Engineer: The target is the mRNA interferase from Dubosiella newyorkensis: MNMGYNQGDIVWADFGPVRGHEQDGRRPALIISNHLLNQTGMYSVCPISTTTRRYPTYIELDGRTTTQGVIMADQNRTVNLARRNARKIEECPLDILEEVIRTIDELHAIL

The starting minibinder is: SMLRHLQAEVVMNRILLRKARRRFRRSGGTNPADAAAVRHYARRLAYYKRRFKPVRRRVLQAKYGPGYDPQ

Analyst: All structures and outcomes here are computed, not measured, so real binding may differ.

Engineer: What happens with P54R and V55Y, in the binder's second helix?

Analyst: Neither Pro54 nor Val55 keeps contact with the target. Predicted binding is about the same, so the starting design stays. The new side chains make no lasting contact either, which probably explains it.

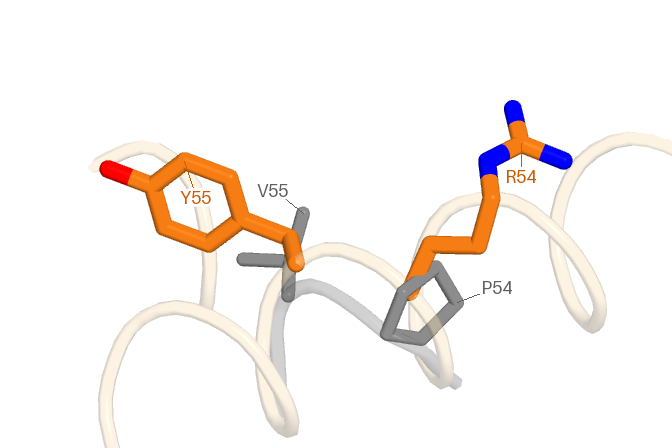
P54R and V55Y, with no target residue near enough to draw; close-ups show old side chains in gray, new ones in orange and target residues in blue. Each close-up shows one of several predicted models, with close polar atoms joined by dashes; only those that persist from model to model count as bonds in the text.

Engineer: And R4N with Q7E, in the first helix?

Analyst: Arg4 has no stable contact, while Gln7 rests against the target's Leu111. This design comes out ahead in the prediction and becomes the best so far, carrying both mutations forward. Asn4 stays off the target and Glu7 still meets Leu111, so the contacts don't explain the gain.

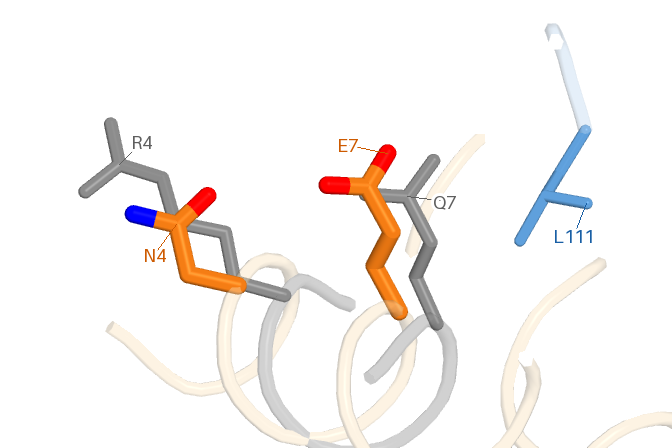
R4N and Q7E, with the target's Leu111.

Engineer: What about K19M with F52K?

Analyst: Lys19, in the first helix, hydrogen-bonds to the target's backbone at Pro56 and Tyr58. Phe52, in the second, lies against its Leu111. The result is a large predicted loss, with no reliable placement of the binder. Methionine cannot donate those hydrogen bonds, and lysine brings charge to a hydrophobic contact; either could be responsible.

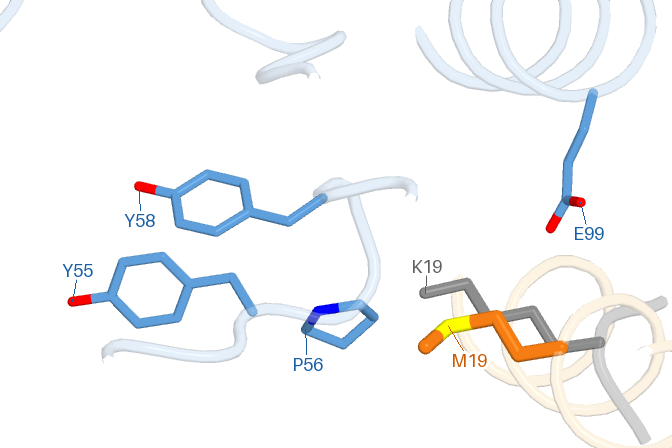
K19M, with the target's Tyr55, Pro56, Tyr58 and Glu99.

Engineer: How do R18Q and R56W fare?

Analyst: Arg18, in the first helix, touches the target's Glu99 and Arg102, forms salt bridges with Glu99 and Glu106, and hydrogen-bonds to Thr103. Arg56, in the second, hydrogen-bonds to the backbone of the target's Leu111. Predicted binding is weaker than for the best design so far, and the pose is uncertain. Losing either arginine's polar contacts might contribute.

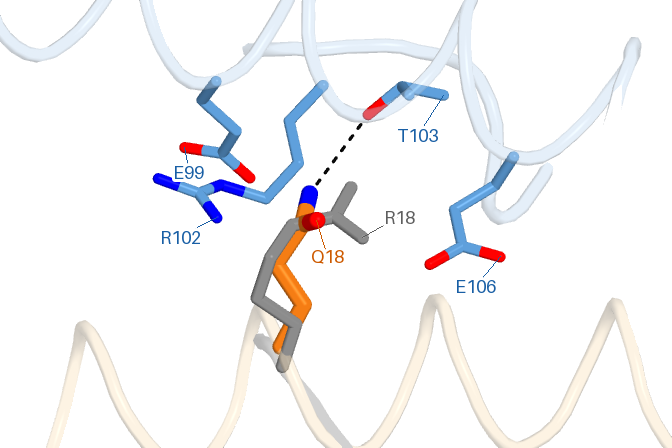
R18Q, with the target's Glu99, Arg102, Thr103 and Glu106.

Engineer: What does K19P do alone?

Analyst: It replaces the lysine that bonds to the target's Pro56 and Tyr58 backbone. The design falls far behind in the prediction, without a dependable pose. Proline cannot supply those bonds and probably also distorts the helix.

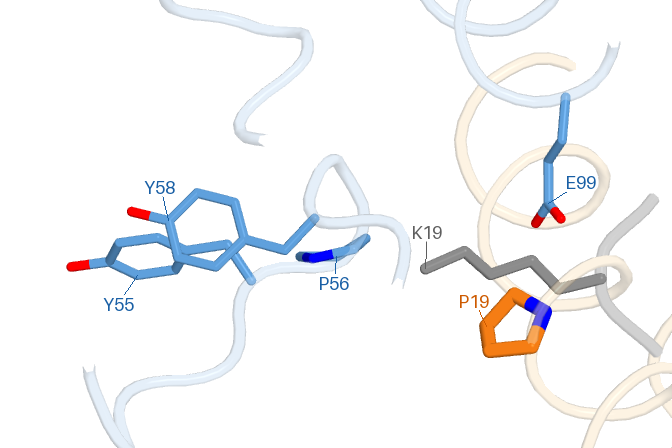
K19P, with the target's Tyr55, Pro56, Tyr58 and Glu99.

Engineer: And R22F, further along that helix?

Analyst: Arg22 forms a salt bridge with the target's Asp95 but sits near its positive Arg64. This is a predicted loss, so the arginine stays. Phe22 merely leans on Asp95, which in this setting apparently doesn't make up for the lost charge pairing.

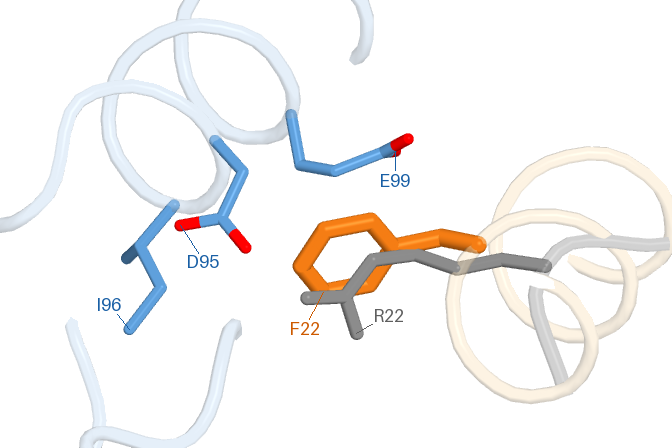
R22F, with the target's Asp95, Ile96 and Glu99.

Engineer: Suppose R18P comes with K19E?

Analyst: Arg18 pairs with the target's Glu99 and Glu106, and Lys19 holds the backbone at its Pro56 and Tyr58. Predicted binding is far weaker, and the binder finds no convincing position. Proline may disrupt the helix, while glutamate may be repelled by backbone carbonyls and the nearby Glu99.

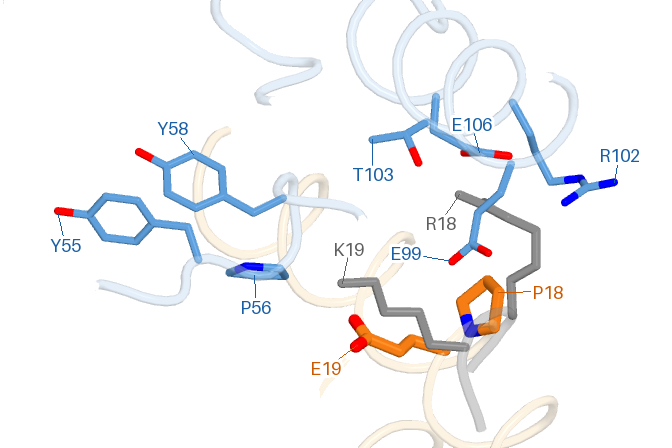
R18P and K19E, with target residues including Pro56, Tyr58, Glu99 and Glu106.

Engineer: What about R18N and K19W at those positions?

Analyst: The same salt bridges and backbone hydrogen bonds are at stake. This design lands far behind in the prediction, with its placement unresolved. Asparagine is short and uncharged, and tryptophan may be too bulky for the lysine's site, but this pair alone can't separate the effects.

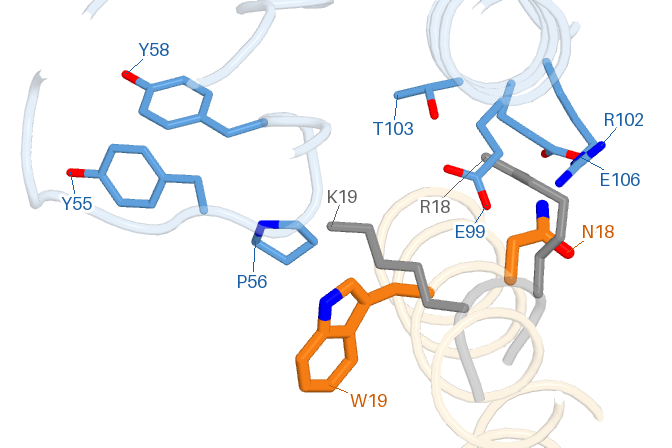
R18N and K19W, with target residues including Pro56, Tyr58, Glu99 and Glu106.

Engineer: What does R56V do?

Analyst: The binder's Arg56 hydrogen-bonds to the backbone of the target's Leu111. With the mutation, predicted binding is weaker. Val56 has no lasting contact, probably because it is short and its side chain cannot donate a hydrogen bond.

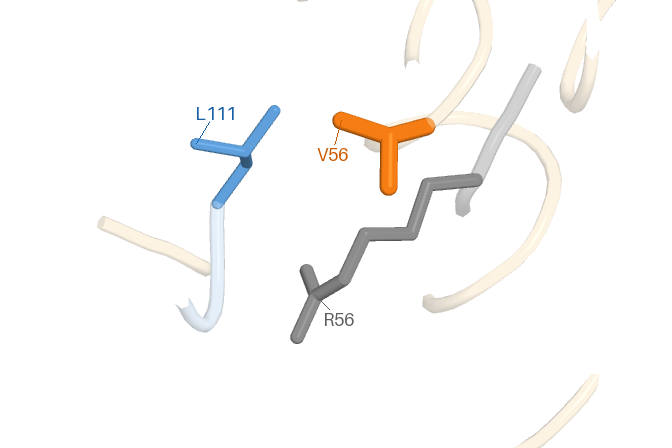
R56V, with the target's Leu111.

Engineer: And R18N by itself?

Analyst: It replaces the arginine contacting the target's Glu99, Arg102, Thr103 and Glu106. The prediction is about level, leaving the best design so far in place. Asn18 touches and hydrogen-bonds to Arg102, while the binder's Lys19 and Arg22 pick up salt bridges with Glu99, seemingly compensating. That points to K19W as the main problem in the earlier pair.

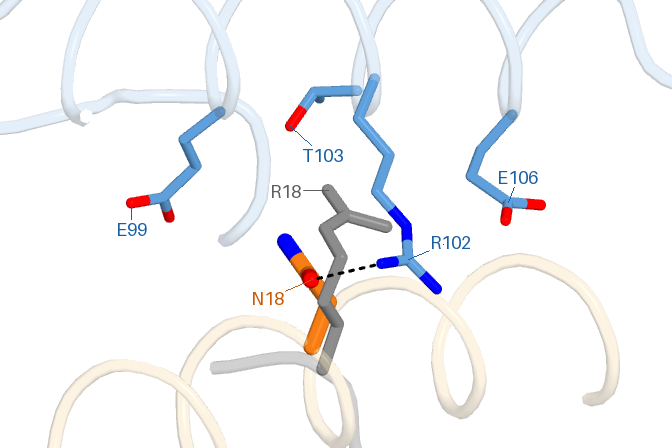
R18N, with the target's Glu99, Arg102, Thr103 and Glu106.

Engineer: How about V11I with R18L?

Analyst: Val11, in the first helix, touches the target's Glu106, and Arg18 has its polar network around Glu99 and Glu106. The pair brings a predicted gain, and both mutations enter the best design so far. Ile11 reaches Leu111 as well as Glu106, and Leu18 lies against Glu99 and Arg102. The binder's Lys19 and Arg22 again pair with Glu99, and Arg22 also presses against Asp95. Added hydrophobic contact with charge pairing preserved may explain it, though neither mutation can be credited alone.

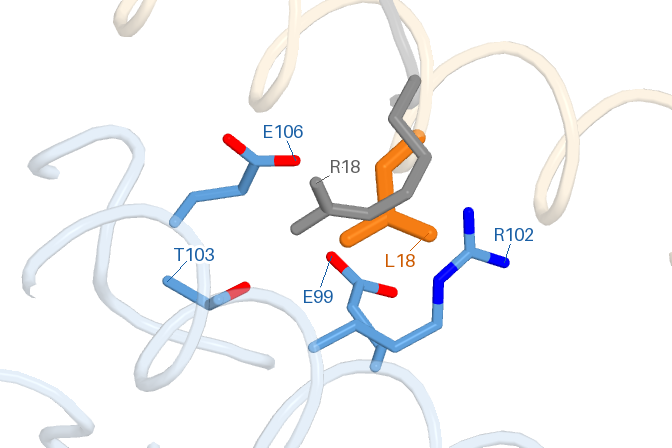
R18L, with the target's Glu99, Arg102, Thr103 and Glu106.

Engineer: What happens with R26K?

Analyst: In the best design so far, Arg26 of the first helix is only near the target's like-charged Arg64. The lysine version comes out behind in the prediction. Lys26 gains a salt bridge with the target's Asp62 but remains near Arg64, and the binder's Arg22 loses its snug fit against Asp95. That may offset the new bridge, though the cause is unclear.

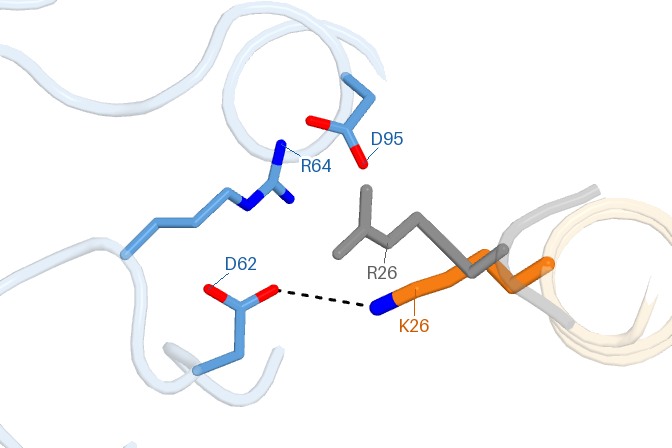
R26K, with the target's Asp62, Arg64 and Asp95.

Engineer: And L18K with F52L?

Analyst: Leu18 rests on the target's Glu99 and Arg102, and Phe52 on its Leu111. The predicted loss is large, and no trustworthy pose emerges. Arginine was tolerated at position 18, so positive charge alone is an unlikely explanation. Losing the aromatic ring at 52 is a plausible one, but it isn't isolated.

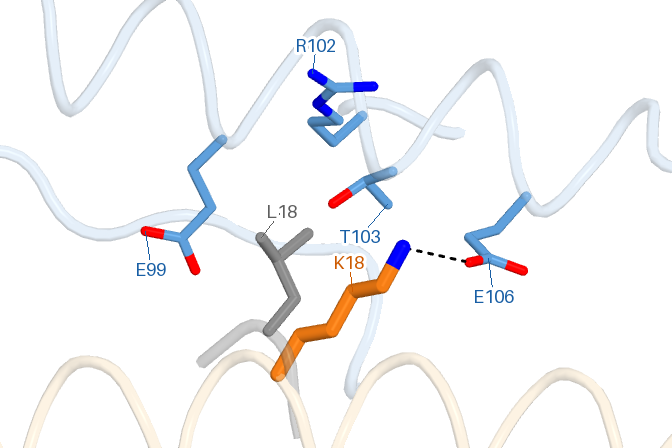
L18K, with the target's Glu99, Arg102, Thr103 and Glu106.

Engineer: What do L16F and F52Y give?

Analyst: Leu16, in the first helix, touches the target's Pro56, and Phe52 touches its Leu111. Predicted binding is weaker. Phe16 and Tyr52 keep the same partners, so the contacts offer no explanation; the extra bulk or the hydroxyl may fit less well.

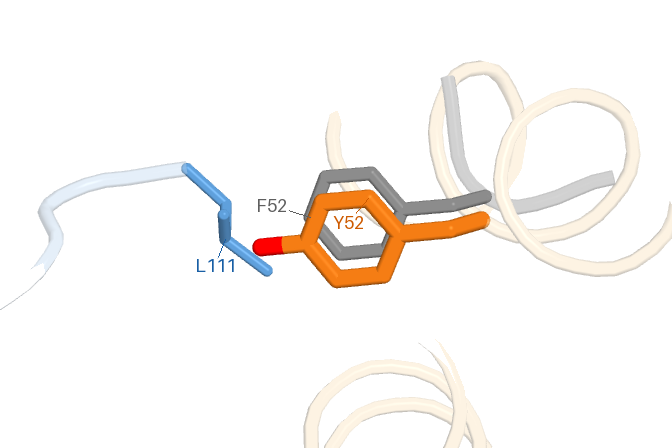
F52Y, with the target's Leu111.

Engineer: And L16V with F52R?

Analyst: These alter the same hydrophobic contacts with the target's Pro56 and Leu111. The design comes out far behind in the prediction, and its binding position is uncertain. Valine may fall short of Pro56, and charged arginine may suit Leu111 poorly.

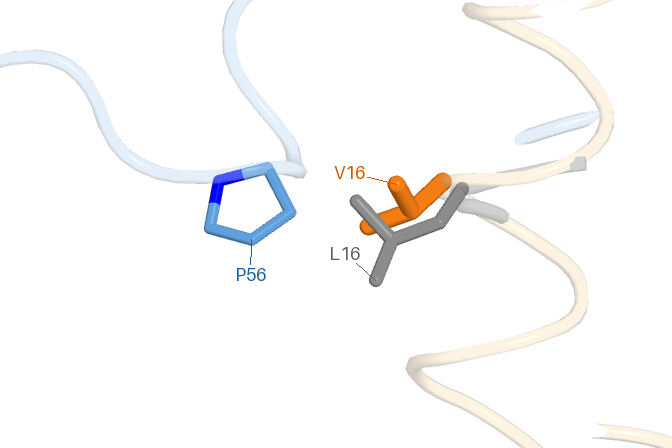
L16V, with the target's Pro56.

Engineer: What does R22F do with Ile11 and Leu18 present?

Analyst: Arg22 now lies against the target's Asp95 and forms salt bridges with Asp95 and Glu99, still near Arg64. Predicted binding is far stronger, making this the best design so far. Phe22 settles against the target's Glu98 and Glu99. The binder's Arg25 pairs with Glu98, Arg26 pairs with Asp95, and Ile15 reaches Leu107, although Ile11 leaves Glu106 and Leu18 leaves Glu99.

This mutation was a predicted loss earlier, so its effect depends on V11I, R18L or both. Perhaps the helix can now shift, letting the ring cover the glutamates' carbon chains while neighboring arginines take over the charge pairing.

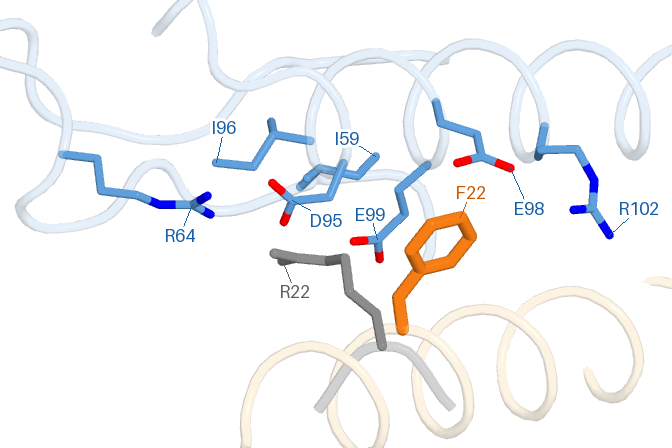
R22F, with target residues including Arg64, Asp95, Glu98 and Glu99.

Engineer: What about K49E and K63R, in the second helix?

Analyst: Neither lysine holds a contact with the target. The prediction shows no real change, so these mutations aren't kept. Both replacements also stay off the target, and the binder's Glu7 loses contact with Leu111 at little apparent cost.

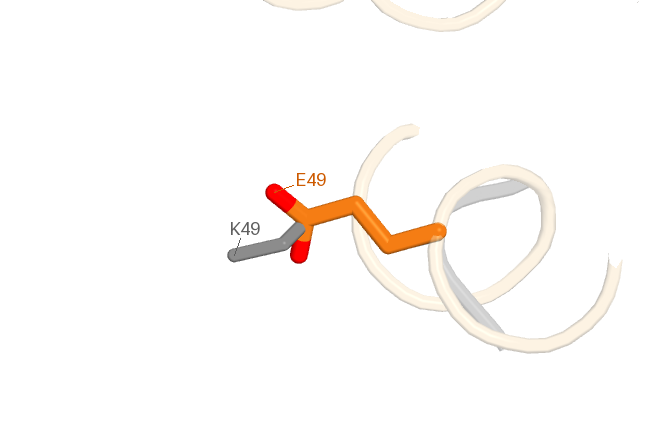
K49E, with no target residue near enough to draw.

Engineer: Which design is best overall?

Analyst: The one combining R4N, Q7E, V11I, R18L and R22F, which comes out far ahead of the start in the prediction and has a confidently modelled interface: SMLNHLEAEVIMNRILLLKARFRFRRSGGTNPADAAAVRHYARRLAYYKRRFKPVRRRVLQAKYGPGYDPQ

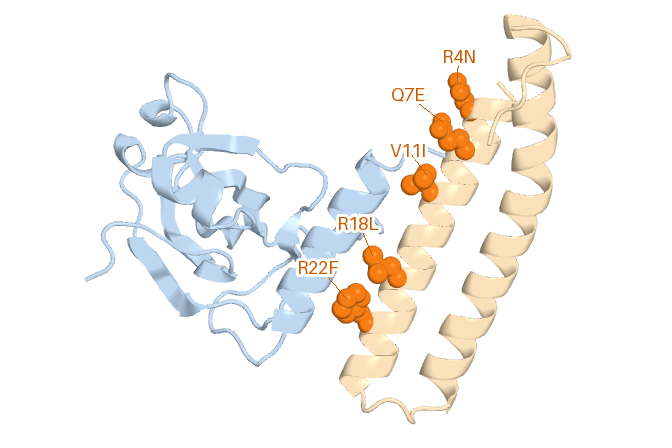
The final complex, with the target pale blue, the binder pale orange and side chains that differ from the start as orange spheres.

Engineer: So what does this target want from a binder?

Analyst: The predictions favor a helix with hydrophobic side chains at 12, 15 and 16 against the target's Pro56, and lysine at 19 to reach the Tyr58 backbone and Glu99. Around the target's Leu111, they favor the binder's Val10, Ile11 and Phe52, with Arg56 bonding to the backbone.

Along the target's acidic helix, they favor Leu18 and Phe22, the latter a predicted gain only alongside Ile11 and Leu18. Flanking arginines at 14, 25 and 26 pair with the target's Glu106, Glu98, Asp95 and Glu99.

The predictions argue against proline in the contact helix, replacing Lys19 or Arg56, and lysine at 26. Every design changing Leu16 or Phe52 is also a predicted loss, though each carries a second mutation. Changes to the second helix away from the interface make little predicted difference.